Researcher: A helical tyrosine, able both to pack and to hydrogen-bond, marks this site on an XRE family transcriptional regulator.

The target sequence is: MQKLTKKQKLRKQELKPKTKLRKERKKHELTTVFMADLIGLKDRRQYEQKESGKAPFHDYEISIISNYFHKTESELFF

The starting nanobody is: QVQLVESGGGLVQVGGSLRLSCVVSGSISPNAALGWYRQAPGKRREMVADILGGGLTKYAGSVKGRFTISRDNAKKTSYLQMNNVKPEDTGVYYCRLVSIRDYWGQGTQVTVSS

Computed backbone of the complex, before any changes:
């Protein structure tokens, strides 16, 4: 059993599924391929990992998504 | 400074066609998402079409099949081809660029007459 680093423990505790974002995306009938393209990701699976809380969004990705939907970062990510 | 300048608006007969252009100037990524929005008098500004840096497009249901968005990255220009226009297409059309900042043009008027 591999011991988690302090960083890994913090991510596991605090990096959560972005359920508000997923709801907003589905309301607009957008695919994860569309979202990946919007923030410059090559692969929809990279976006899916971020939306499900398995990987973090970068600050510029948060800004672009927030602007696209006309919603605050709090309304979508927190 | 980034500026967006729309052109091509005007009067068009019902069933006719019109092509809008939006030229982007300034220091920005040429691959930023571009869009067209519109606002009729007394109504909220609504999305018409988006075209992303990778080429994916999205259309409002009310314009799907009639309008086509395209882009020419060499000219830093977005186009909205409006075919088979209807009275409800009347409004001010705004070009939009979505980046870490949100940029809008001043708008161009489209009026559909019978």

How do they meet?

Modeller: Structures and outcomes here are all computed predictions, not measurements. Numbering is sequential along each chain, not by antibody convention. That tyrosine, target Tyr68, lies between two binder loops. CDR2 covers the target's Phe34, Asp37 and Leu38, while CDR3 reaches its Tyr60, Ser63, Asn67 and His70.

Researcher: What does the first round, Leu52Arg + Arg96Thr, do?

Modeller: Predicted binding is far weaker, with no reliable placement of the nanobody. Binder Leu52 normally rests on target Phe34, Asp37 and Leu38, while binder Arg96 hydrogen-bonds to target His70 and the backbone of Asn67 and Tyr68. Arginine may suit that largely nonpolar patch poorly, and threonine probably lacks the reach for those bonds. The starting design remains the template, our best so far.

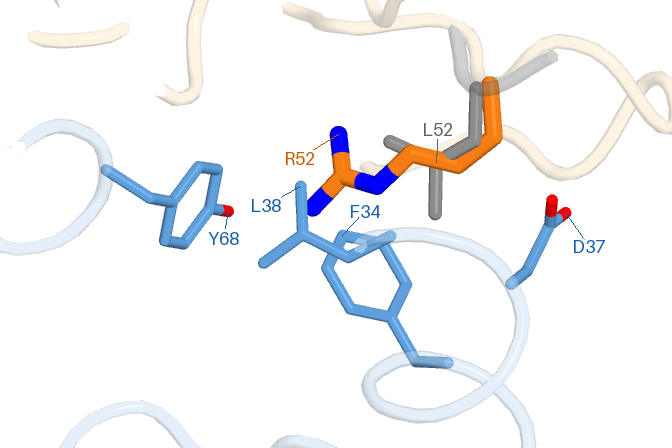
Leu52Arg is overlaid on the template's pose near target Phe34, Asp37 and Leu38, with the old side chain gray, the new one orange and target residues blue. Each close-up shows one of several predicted models, with close polar atoms joined by dashes; a bond that most other predictions lack is treated as absent in the text.

Researcher: And Ala33Ile + Leu52Lys?

Modeller: The pair is predicted to diminish binding sharply, leaving the pose uncertain. Ala33 in CDR1 only grazes target Leu38. Isoleucine could crowd that spot, or lysine's charge could be costly beside target Phe34.

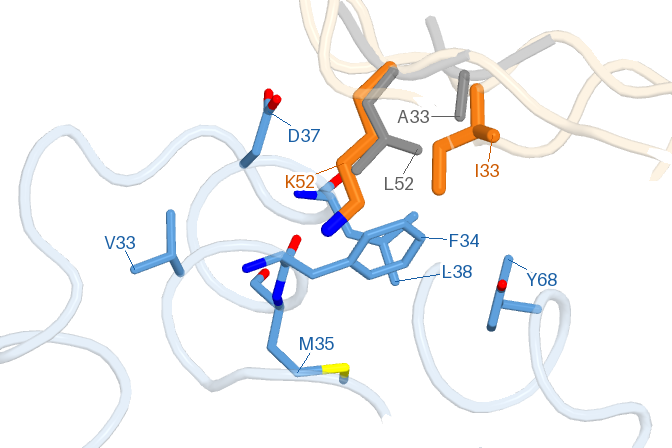
Ala33Ile + Leu52Lys is overlaid on the template's pose near target Phe34, Asp37, Leu38 and Tyr68.

Researcher: What about Leu52Lys + Lys58Ile?

Modeller: Predicted binding is much weaker, without a dependable pose. In the template, CDR2's Lys58 lies along target Leu30 and Phe34 and hydrogen-bonds to the His28 backbone. An isoleucine side chain cannot make that bond, though either substitution could be responsible.

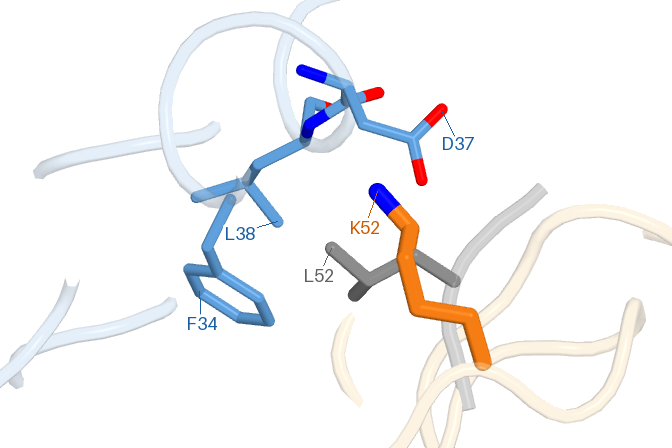
Leu52Lys is shown with target Phe34, Asp37 and Leu38.

Researcher: How does Asp102Glu fare?

Modeller: Predicted binding is stronger, and this becomes the template. The CDR3 residue still leans on target Asn67 and now hydrogen-bonds to His70. The extra methylene probably brings the carboxylate within reach of the histidine.

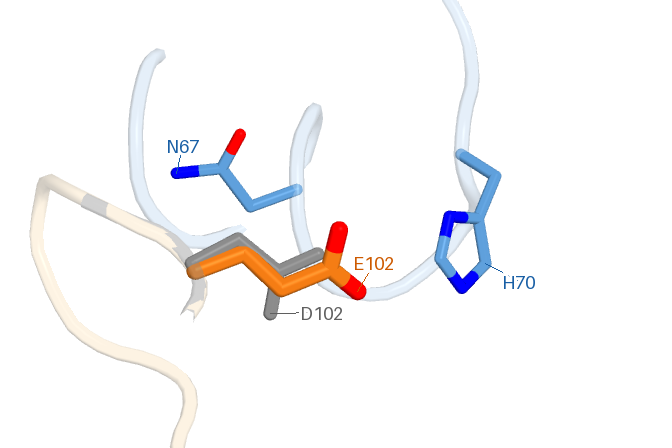
Asp102Glu is shown with target Asn67 and His70.

Researcher: What happens with Gly54Asn?

Modeller: It is predicted to diminish binding, so glycine stays. Its backbone hydrogen bond to target Asp37 gives way to an asparagine that bonds to and presses against the same residue. Binder Tyr37 and Trp104 pick up contacts with target His70, but binder Leu56 loses its packing and backbone bond to Asp37. Glycine may let CDR2 wrap that aspartate more closely.

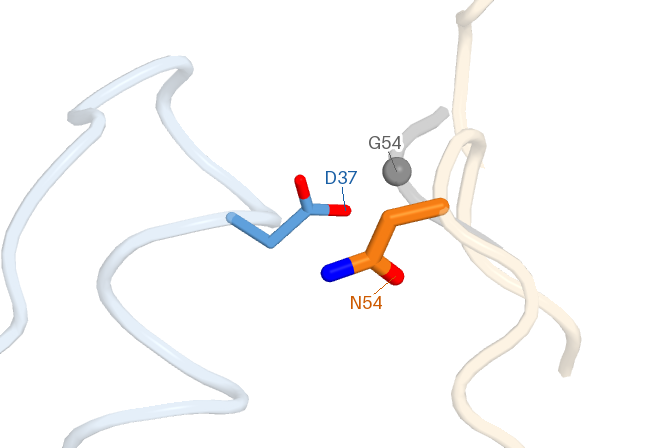
Gly54Asn is shown with target Asp37.

Researcher: And Arg101Thr?

Modeller: Predicted binding is essentially unchanged, and the template keeps arginine. Either side chain at this CDR3 position merely brushes target Asn67, which suggests the charge contributes little.

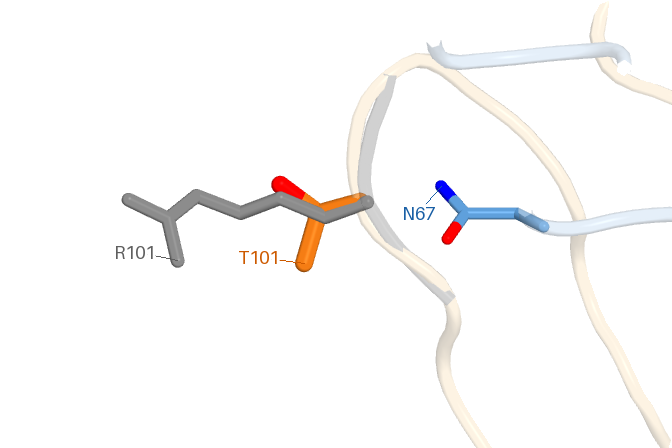
Arg101Thr is shown with target Asn67.

Researcher: What comes of Thr57Phe + Ile100Tyr?

Modeller: Far weaker predicted binding, and no trustworthy pose. Thr57 in CDR2 hardly meets target Phe34, whereas Ile100 in CDR3 sits against target Tyr60 and Ser63, its backbone bonded to Asn67. Either new ring might be too bulky.

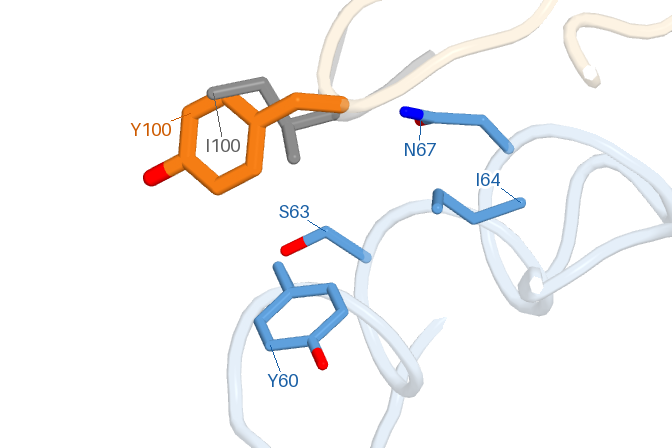
Ile100Tyr is shown with target Tyr60, Ser63, Ile64 and Asn67.

Researcher: How about Thr57Leu + Val98Ile?

Modeller: Together they are predicted to diminish binding greatly, with the placement unresolved. CDR3's Val98 nestles against target Asn67 and Tyr68, where an extra carbon may not fit. Alternatively, losing the binder's Thr57 may disturb the shape of CDR2.

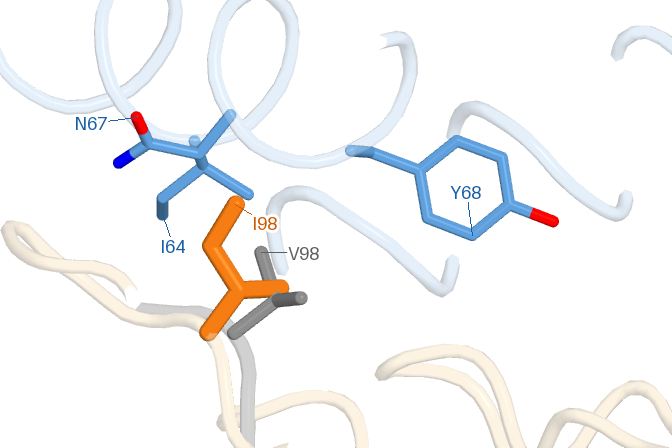
Val98Ile is overlaid on the template's pose near target Ile64, Asn67 and Tyr68.

Researcher: And Asp50Gln + Ile100Tyr?

Modeller: Predicted binding is far weaker, and no clear pose emerges. Asp50 in CDR2 touches and hydrogen-bonds to target Tyr68, an arrangement that longer, neutral glutamine may upset. Tyrosine at binder position 100 is again suspect, but its effect is not isolated.

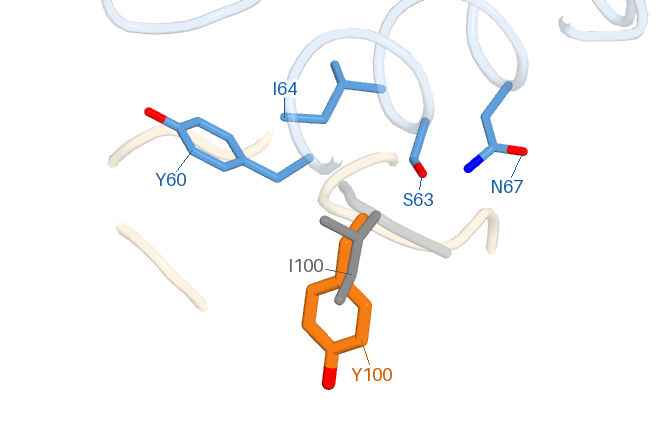
Ile100Tyr is overlaid on the template's pose near target Tyr60, Ser63 and Asn67.

Researcher: What does Arg96Ala do alone?

Modeller: It is predicted to diminish binding severely, leaving no reliable pose. Alanine cannot replace arginine's packing against target Tyr68 and His70, or its hydrogen bonds to His70 and the Asn67 and Tyr68 backbone. Arginine probably anchors CDR3 at this helix end, where exposed carbonyls welcome a positively charged donor.

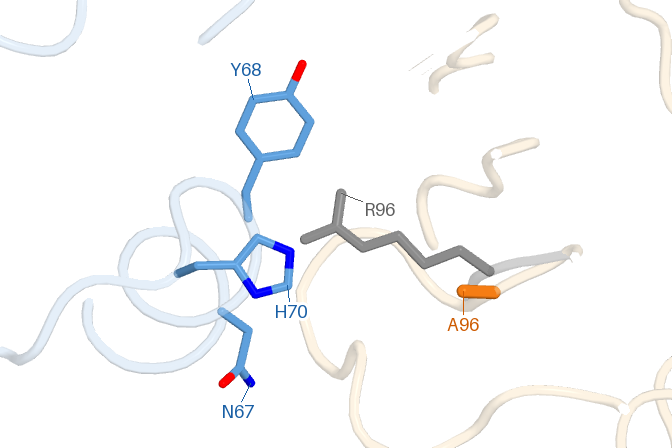
Arg96Ala is overlaid on the template's pose near target Asn67, Tyr68 and His70.

Researcher: What about Leu52Arg + Gly54Trp?

Modeller: Predicted binding is much weaker, and the complex is uncertain. The pair replaces both the leucine against target Phe34 and Leu38 and the glycine bonded to Asp37. Two large side chains plausibly overfill this part of CDR2.

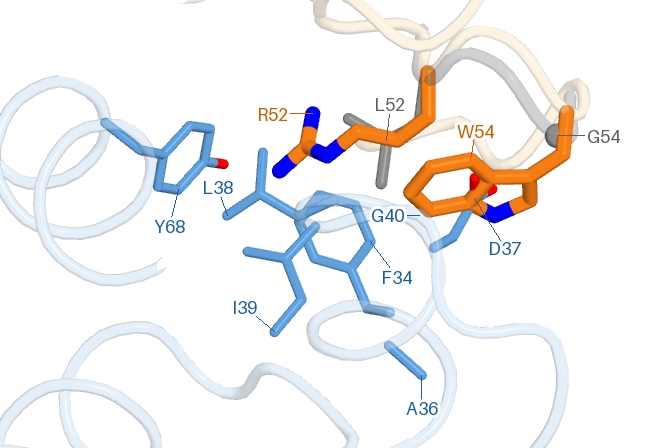
Leu52Arg + Gly54Trp is overlaid on the template's pose near target Phe34, Asp37 and Leu38.

Researcher: And Leu56Ala + Arg101Tyr?

Modeller: This round is predicted to boost binding, and both substitutions enter the template. Binder Ala56 gives up target Val33 but keeps its contacts with Phe34 and Asp37, while binder Gly55 gains a backbone hydrogen bond to Asp37. The new Tyr101, like arginine, only skims target Asn67. A closer CDR2 fit seems plausible, but neither substitution can take sole credit.

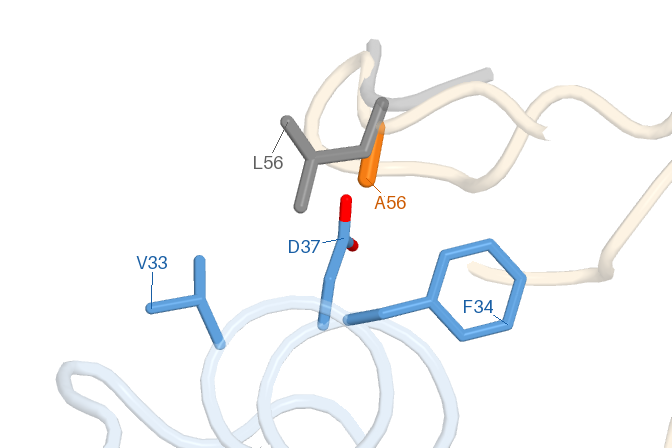
Leu56Ala is shown with target Val33, Phe34 and Asp37.

Researcher: How does Thr57Tyr + Ser99Leu turn out?

Modeller: Predicted binding is far weaker, with no settled pose. CDR3's Ser99 bonds to target Asn67 through its backbone, and binder Thr57 scarcely reaches target Phe34, so side-chain contacts don't explain the loss. Added bulk may distort either loop.

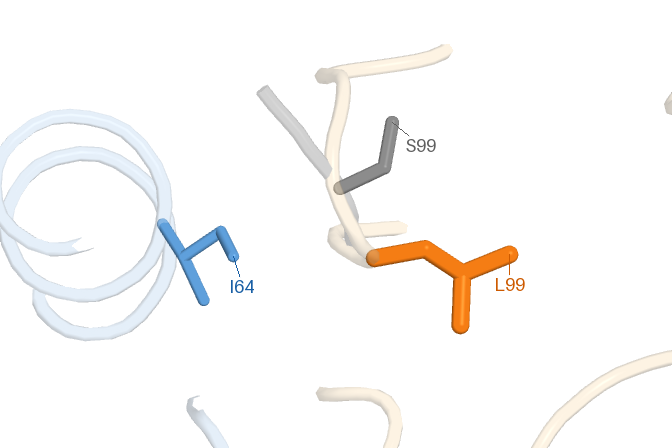
Ser99Leu is shown with target Ile64.

Researcher: What about Val98Pro?

Modeller: Proline is predicted to diminish binding greatly. It keeps contact with target Tyr68 but loses Asn67. Binder Arg96 also loses its bonds to the backbone of both, and binder Asn31 its bond to the target's Asp37 backbone. Proline's rigid ring probably reshapes CDR3.

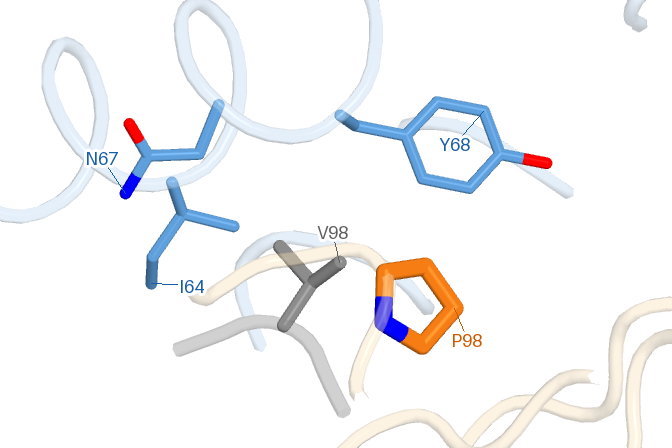
Val98Pro is shown with target Ile64, Asn67 and Tyr68.

Researcher: And Ala33Leu + Leu52Ala?

Modeller: Predicted binding is stronger, and the template takes both. Where alanine only grazed target Leu38, binder Leu33 packs against Phe34, Leu38 and Tyr68, while binder Ala52 retains just Asp37. The binder's Asp50 now meets target Phe34, its Val98 meets target Ile64, and its Lys58 bonds to the target's Glu29 backbone, although its Asn31 loses the Asp37 bond. CDR1 appears to take over the nonpolar patch as CDR2 makes room, so the substitutions may depend on each other.

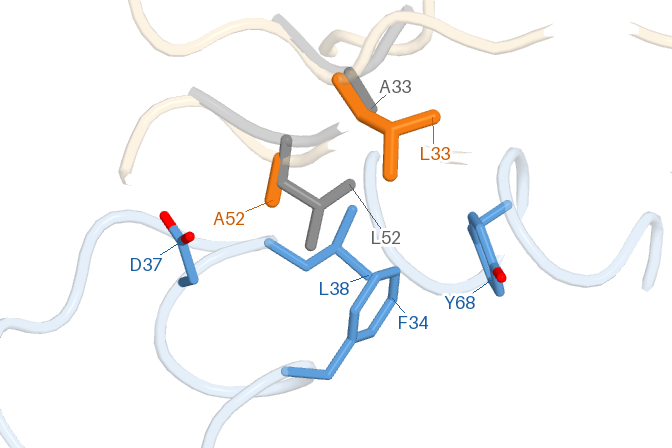
Ala33Leu + Leu52Ala is shown with target Phe34, Asp37, Leu38 and Tyr68.

Researcher: What does Leu33Phe + Ala52Met do?

Modeller: It is predicted to diminish binding sharply, with no credible placement. Enlarging both the leucine against target Phe34, Leu38 and Tyr68 and the alanine beside Asp37 probably exceeds the space they share.

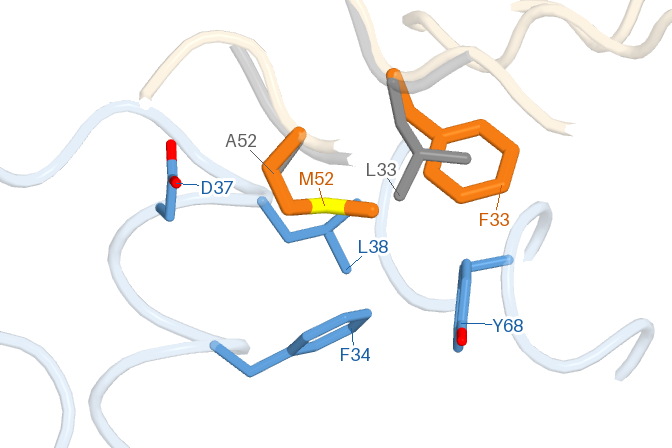
Leu33Phe + Ala52Met is shown with target Phe34, Asp37, Leu38 and Tyr68.

Researcher: And Ile100Val?

Modeller: Predicted binding stays about level, so the template retains isoleucine. Valine preserves the packing against target Tyr60 and Ser63 and the backbone bond to Asn67, suggesting the extra carbon matters little.

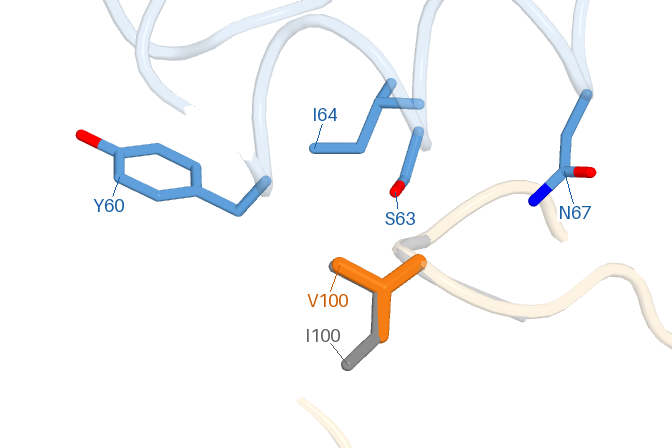
Ile100Val is shown with target Tyr60, Ser63, Ile64 and Asn67.

Researcher: Which design is best overall?

Modeller: The one carrying Ala33Leu + Leu52Ala + Leu56Ala + Arg101Tyr + Asp102Glu. Its predicted binding is far stronger than the starting nanobody's, and its interface is modelled with confidence.

Its sequence is: QVQLVESGGGLVQVGGSLRLSCVVSGSISPNALLGWYRQAPGKRREMVADIAGGGATKYAGSVKGRFTISRDNAKKTSYLQMNNVKPEDTGVYYCRLVSIYEYWGQGTQVTVSS

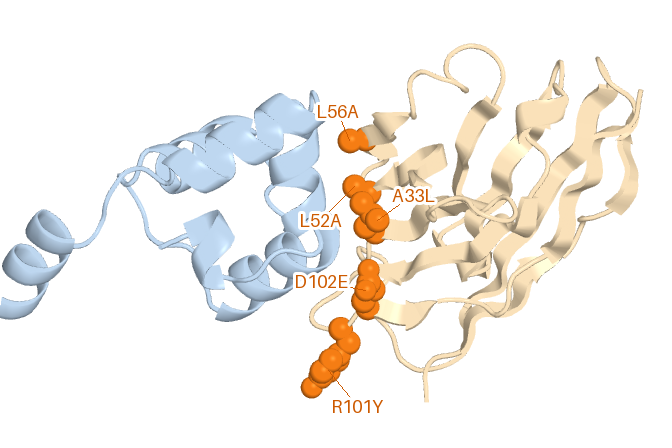
The final complex shows the target in pale blue and the binder in pale orange, with side chains that differ from the start as orange spheres.

Researcher: So what does this target want from a binder?

Modeller: The predictions favor a moderately sized hydrophobic side chain over target Phe34, Leu38 and Tyr68, best supplied here by binder Leu33 beside a small Ala52. They favor small residues at binder positions 54 to 56, whose backbone bonds to target Asp37. Binder Asp50 offers a carboxylate to target Tyr68, and binder Lys58 a long, positive side chain that reaches the target's His28 backbone and forms a salt bridge with Glu29.

In CDR3, they favor Arg96 at the target's helix end, Glu102 reaching target His70, a compact Val98, and isoleucine or valine at 100, with the backbone of 99 and 100 bonded to target Asn67. Binder position 101 appears tolerant.

On the binder, they argue against removing Arg96, proline at 98 and asparagine at 54. Long or positive side chains at 52, bulk at 57 and tyrosine at 100 also look unfavorable, though that evidence comes only from paired substitutions.